Q: A tryptophan on a helix stands out in this site on Crinkler (CRN), from Phytophthora megakarya. How does a 64-residue minibinder meet it?

Target sequence: MLKFYCLMAGKNGLLFSVDINKKQMVEDLQNATKDKWSNTLTGVDACELEIQLTKKGDEWRLSIIEHAALQLGEAEIPDNEKIPLTDPSALIEGVLTVAKMPDPPPGQIHLLVVIRQLQRKW

Starting binder: MNAYEIRQNLKTIYEIVKGGKYDKKERKLVLKYVDKLIDQVPDNKKKDLLELKEKIKKEFKKQQ

Modelled complex:
Amino acid sequence: MLKFYCLMAGKNGLLFSVDINKKQMVEDLQNATKDKWSNTLTGVDACELEIQLTKKGDEWRLSIIEHAALQLGEAEIPDNEKIPLTDPSALIEGVLTVAKMPDPPPGQIHLLVVIRQLQRKW
Amino acid sequence: MNAYEIRQNLKTIYEIVKGGKYDKKERKLVLKYVDKLIDQVPDNKKKDLLELKEKIKKEFKKQQ
């Protein structure tokens, strides 16, 4: 069982956690997120949630300190790579292996969740 | 964010803080952000959030 700390983009930086088995799929992570935030995500299907790994080199990048500084307007946008998980049937363990990432350590923010294509409807 | 979302945000901040170690500047920064979140909530709904802030402060003190 892995614990991912996630940041929902476009909701003023809503932070949350998801427990997921390494043998589960990206789709299961999308579903768990929708189930956790069903009221917040009214009108948004789980499949419209784009999960992105946040990394710098071979490490999880985003810390609560960087997040707090960004939210306070006291820091520039972090120089980190965002890797979208585009295949909902991919296993979590396979995604980590392909990205050369370790299991998510405590004390960091690991995933961004982005609501697809809302920008085009306003 | 609404009061429920802010409460969940603070709970998650507390969980993340428990998993790390922080210096004095970092603790002040996190608490400043926590205050910014609490300020978005009407006074009559702040009680539970202030309790969560105290838990975060106690965790920071425990880690010293």

A: The binder's first helix lies against the target's W37 and the strand carrying L15, while its second follows the target helix from I64 to L72. All structures and binding outcomes here come from computation, not measurement. Each step mutates the parent sequence, the best binder so far, and is compared with it.

Q: What comes of T to V at position 12 and E to Y at position 26?

A: A predicted loss. Valine keeps threonine's packing on the target's Y5, L15 and F16, but has no hydroxyl to hydrogen-bond with the L15 backbone. That may be the cost, though position 26 also changes, still touching the target's I65.

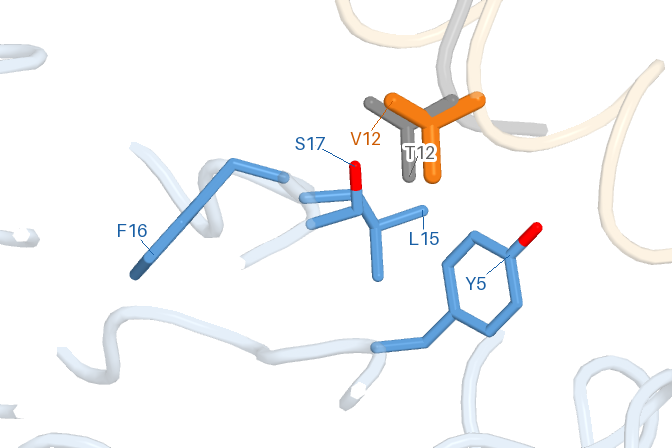
T to V at position 12 beside target Y5, L15 and F16, with the old side chain gray, the new one orange and the target blue. Only one of the repeated predictions is pictured each time, with dashes for its possible hydrogen bonds; the discussion ignores those that don't recur across predictions.

Q: And E to T at position 5, with Y to F at position 22?

A: The pair underperforms in silico. Phenylalanine preserves the packing on the target's I64 and I65, so the likelier cause is the shorter threonine, which loses glutamate's hydrogen bond to the target's T40.

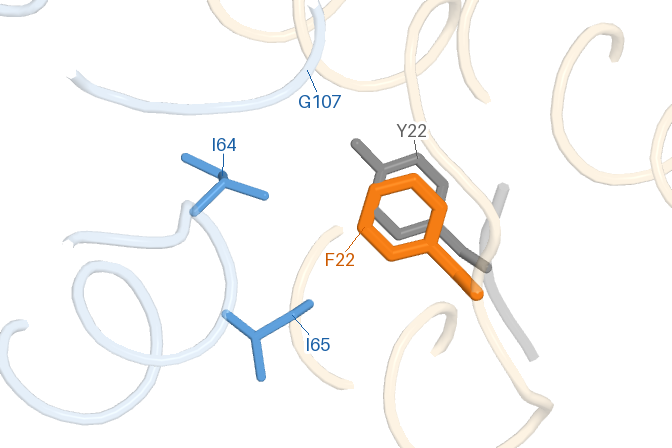
Y to F at position 22, near target I64, I65 and G107.

Q: What about N to S at position 9 and E to K at position 26?

A: The prediction is essentially unchanged, so the parent sequence stays. Serine gives up the target's G13 and L14 but still hydrogen-bonds to the L15 backbone. Position 26 touches the target's I65 with either charge.

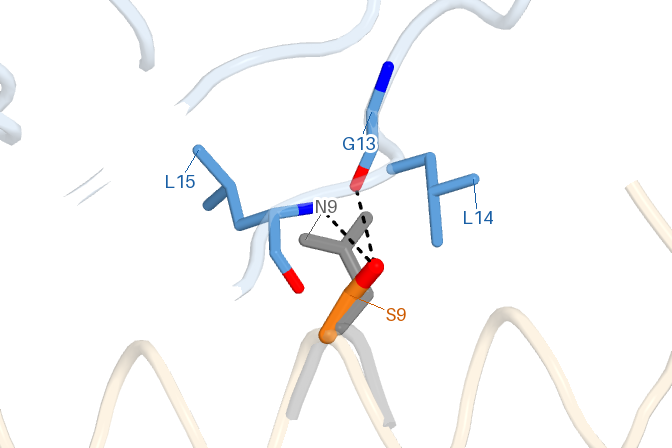
N to S at position 9, beside target G13, L14 and L15.

Q: How do N to T at position 9 and K to R at position 32 fare?

A: They bring a predicted gain and enter the parent sequence. Threonine keeps the backbone bond to the target's L15 and also packs against that residue, plausibly thanks to its methyl group. Arginine retains lysine's contact with the target's L72 and salt bridge to E74. Either mutation could be responsible.

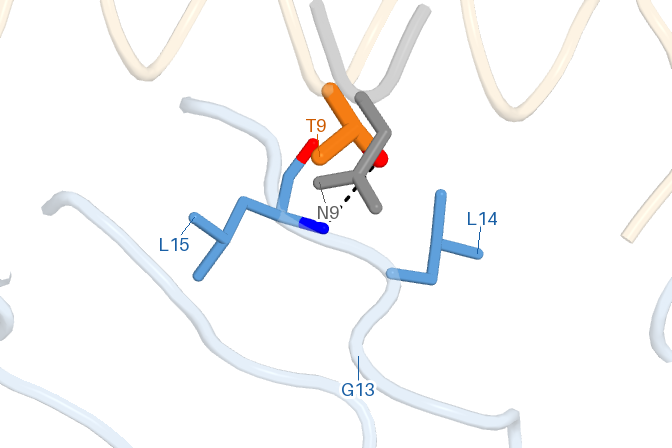
N to T at position 9, beside target G13, L14 and L15.

Q: What follows from I to H at position 16 and Y to S at position 22?

A: A large predicted loss. Histidine keeps isoleucine's neighbours and adds a hydrogen bond to the target's Q108 backbone, but serine, in the binder's loop, lets go of the target's I64 and I65. Both mutations put polar groups by a greasy patch, which probably outweighs the new bond.

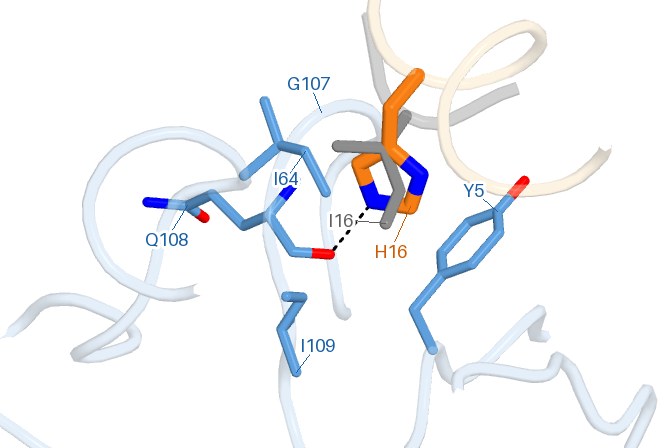
I to H at position 16, among target Y5, I64, G107 and Q108.

Q: And L to G at position 29 with Y to E at position 33?

A: This step underperforms in silico. Glycine abandons leucine's packing on the target's I65, A68, A69 and L72, and may loosen the binder's second helix. Glutamate still hydrogen-bonds to the target's H67 but no longer covers Q71 or L72.

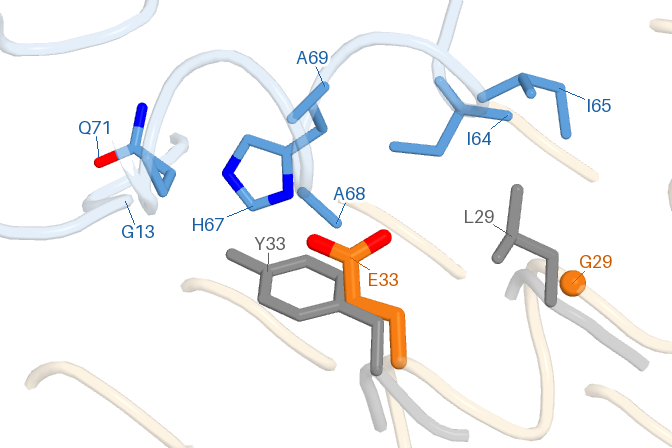
Y to E at position 33 and L to G at position 29, facing target I65, H67, A68 and A69.

Q: What about Y to F at position 4 and D to N at position 23?

A: The result is level in silico, and neither is kept. Either ring packs on the target's W37, suggesting the hydroxyl matters little here. Position 23 has no lasting contact before or after.

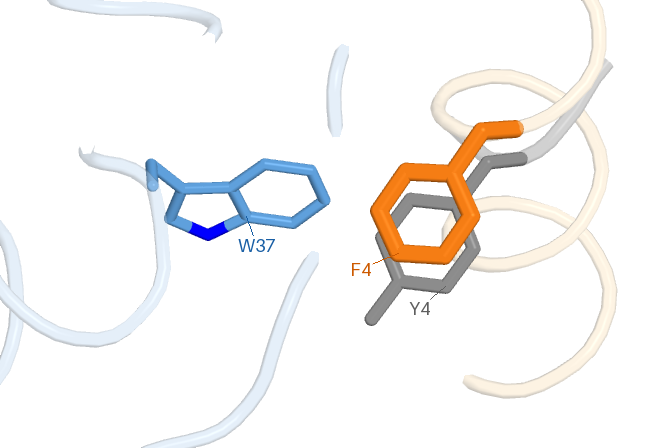
Y to F at position 4, against target W37.

Q: Next, T to F at position 9 and K to W at position 36?

A: The predicted loss is large. The complex cannot be modelled with confidence, so there are no new contacts to read. Large rings replace side chains that hydrogen-bonded to the target's backbone at L15 and Q71, and crowding is one possible cause.

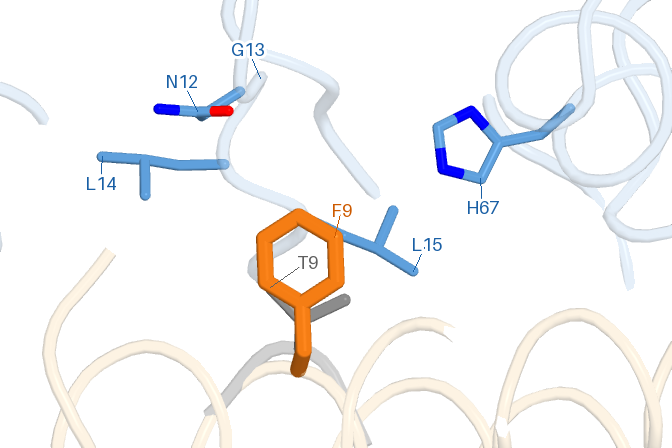
T to F at position 9, with target G13, L14, L15 and H67.

Q: What of M to Q at position 1, L to F at position 29 and R to F at position 32?

A: The prediction hardly moves, and the parent sequence stands. Glutamine leaves the target's G13 and L14, while the binder's F29 covers the same surface as leucine. Its F32 stays on the target's L72 without the E74 salt bridge, so that bridge may be dispensable, or its loss offset.

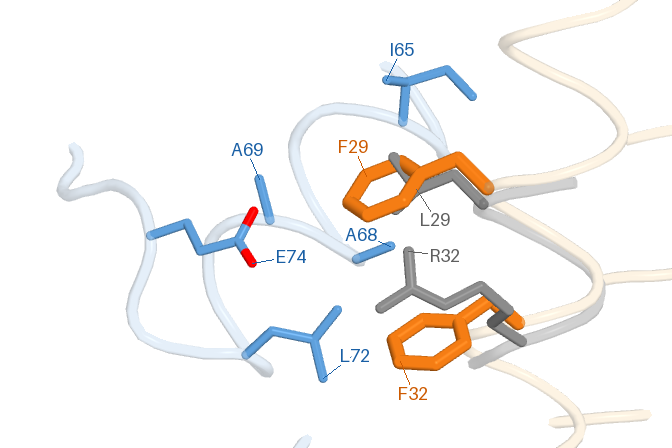
L to F at position 29 and R to F at position 32, near target A69, L72 and E74.

Q: And I to V at position 6 with Q to E at position 8?

A: No clear change is predicted, so both are dropped. Position 6 stays out of contact, and glutamate rests on the target's W37 as glutamine did.

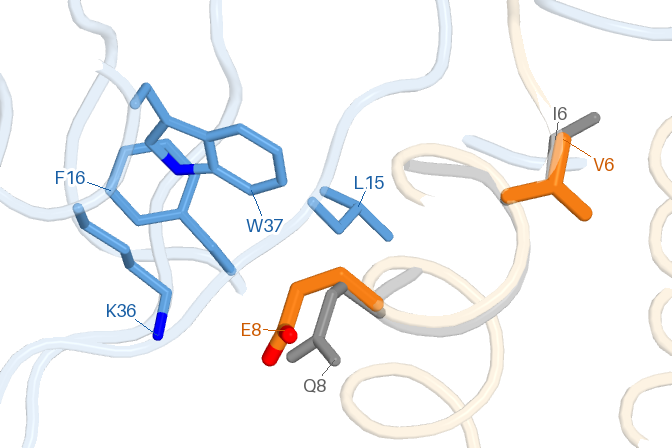
Q to E at position 8 and I to V at position 6, with target K36 and W37.

Q: How about I to T at position 13, K to F at position 36 and L to P at position 49?

A: Together they outperform in silico and are carried forward. Position 13 shifts from the target's L15 to I64. Phenylalanine loses lysine's bond to the target's Q71 backbone but offers L72 a nonpolar face, as the binder's L29 and Y33 come off that leucine. The proline, in the third helix, makes no lasting target contact. Credit cannot be divided among them.

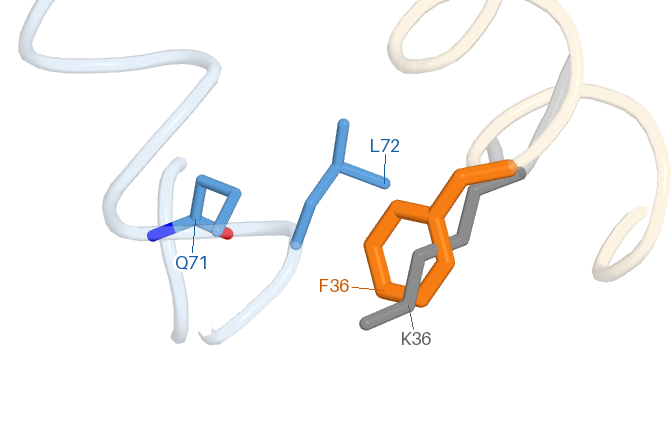
K to F at position 36, beside target Q71 and L72.

Q: What happens with E to K at position 15 and Y to K at position 33?

A: They underperform badly in silico. Position 15 still touches the target's Y5, and position 33 still meets H67, A68 and Q71, so the contacts explain little. The added positive charge or the missing aromatic ring may be to blame.

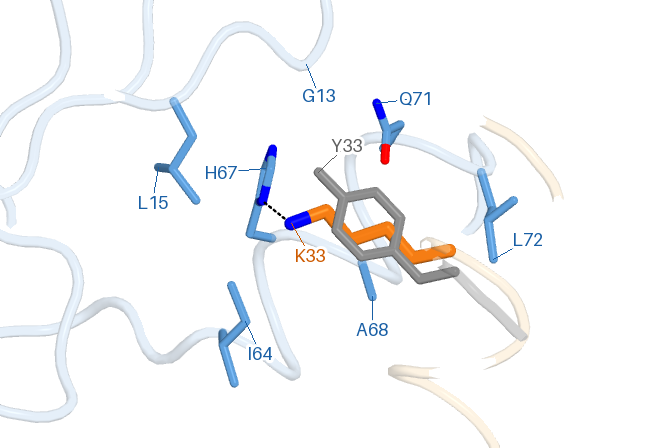
Y to K at position 33, facing target H67, A68 and Q71.

Q: And M to V at position 1, E to I at position 5 and R to H at position 32?

A: A large predicted loss results. Valine only grazes the target's N12, and histidine reduces the salt bridge with the target's E74 to a hydrogen bond. Isoleucine cannot bond to the target's T40. Since positions 1 and 32 tolerated other mutations, position 5 is the main suspect.

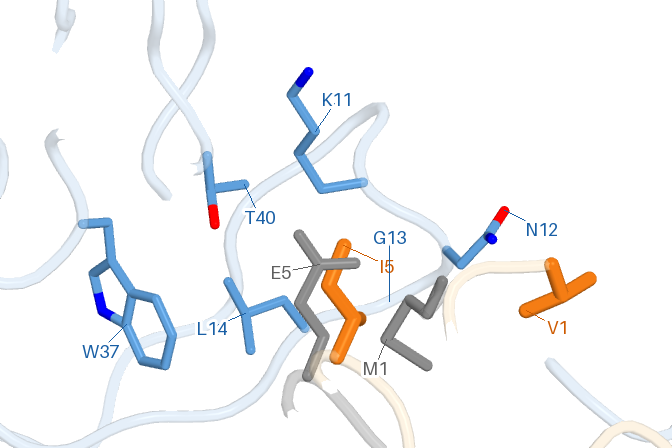
E to I at position 5 and M to V at position 1, with target N12, L14, W37 and T40.

Q: What about T to F at position 9, G to S at position 19 and L to K at position 29?

A: This combination falls far behind in silico. Serine touches the target's P106 and lysine gains a salt bridge to E74. Phenylalanine, however, loses the bond to the target's L15 backbone and presses on H67, which no longer bonds to the binder's Y33. Both steps with F9 suggest the space suits something small and polar.

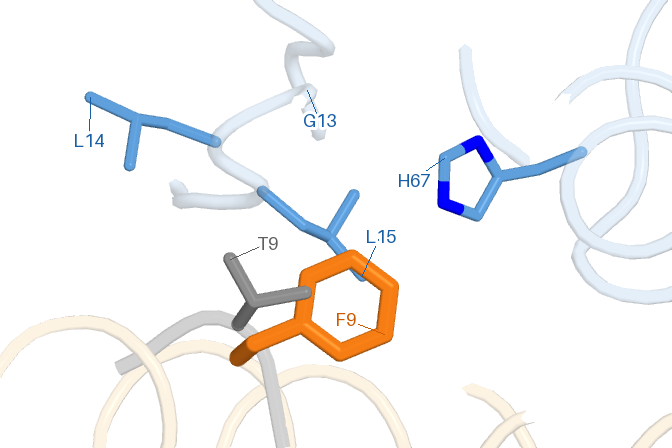
T to F at position 9, between target L15 and H67.

Q: And T to I at position 13, L to K at position 29 and Y to L at position 33?

A: The outcome is a predicted loss. Isoleucine stays on the target's I64 and lysine again pairs with E74, but leucine cannot hydrogen-bond to H67. Since E and K at position 33 kept that bond and also lost ground, tyrosine may matter for both ring and hydroxyl.

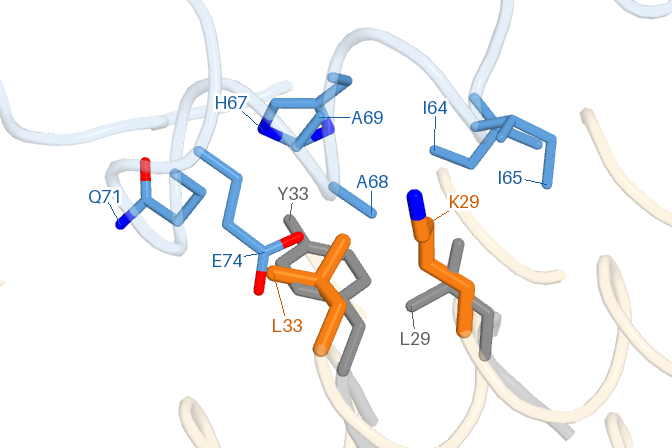
Y to L at position 33 and L to K at position 29, near target H67, A68, Q71 and E74.

Q: What of I to T at position 16, G to Y at position 19 and F to L at position 36?

A: They underperform by a wide margin in silico. Tyrosine lies on the target's P106 and G107, and leucine keeps L72, but threonine falls short of I64. As with histidine, a polar residue at position 16 may suit this patch poorly, though neither was tried alone.

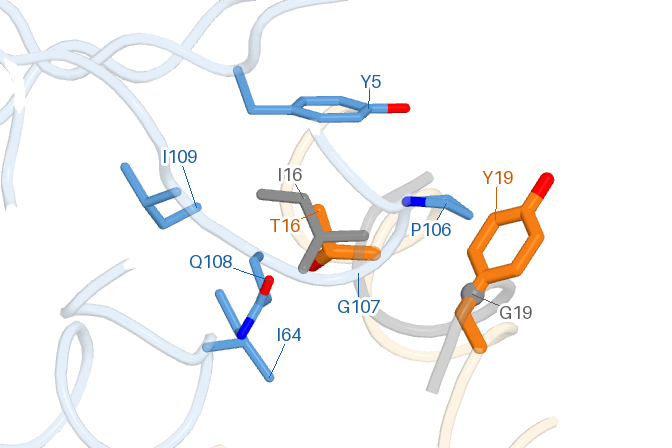
I to T at position 16 and G to Y at position 19, among target Y5, I64, P106 and G107.

Q: And I to A at position 6 with Q to E at position 8?

A: A predicted gain, and both are kept. Glutamate stays on the target's W37 and now forms a salt bridge with its K36, whose backbone also accepts a hydrogen bond from the binder's Y4. Alanine makes no lasting contact. The same glutamate made no difference alongside V6 in an earlier parent sequence, so its benefit seems to depend on context.

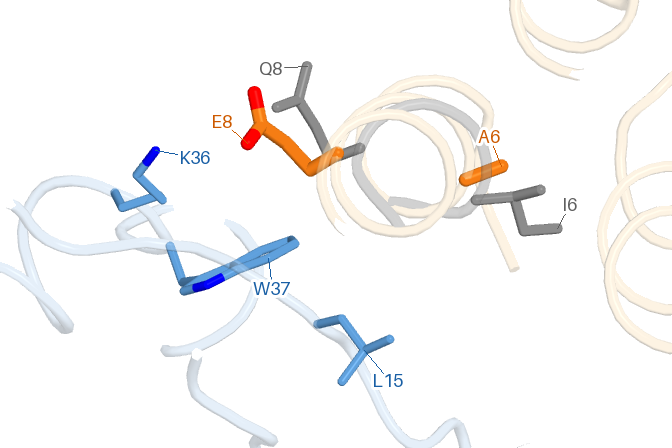
Q to E at position 8 and I to A at position 6, with target K36 and W37.

Q: Which design comes out best overall?

A: That last one, with a confidently modelled interface and a large predicted gain over the start. It carries A6, E8, T9, T13, R32, F36 and P49.

Final binder: MNAYEARETLKTTYEIVKGGKYDKKERKLVLRYVDFLIDQVPDNKKKDPLELKEKIKKEFKKQQ

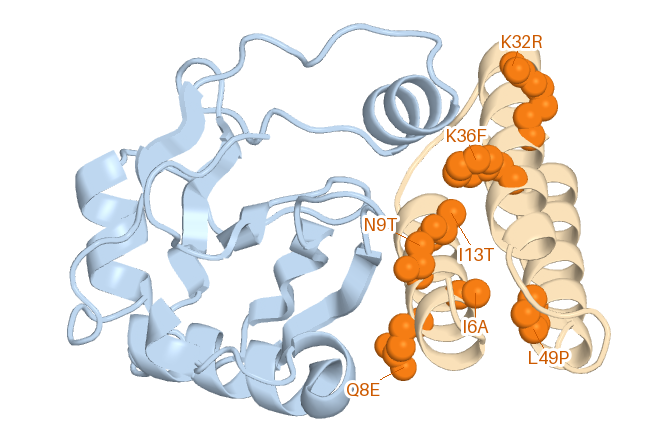
The final complex, with the target pale blue, the binder pale orange and the side chains that differ from the start as orange spheres.

Q: What does this target want from a binder?

A: Inferring from combined mutations, the predictions favor small hydrogen-bonding side chains at binder positions 9 and 12, against the target's L15 backbone. Around the target's W37, they favor a ring at 4 and glutamates at 5 and 8, reaching its T40 and K36. The target's I64 to L72 helix appears to suit nonpolar packing from binder I16, a ring at 22, L or F at 29 and F36, with Y33 bonding to the target's H67. The predictions argue against bulk at 9, polar residues at 16, stripping down 22 or 29, and replacing E5 or Y33.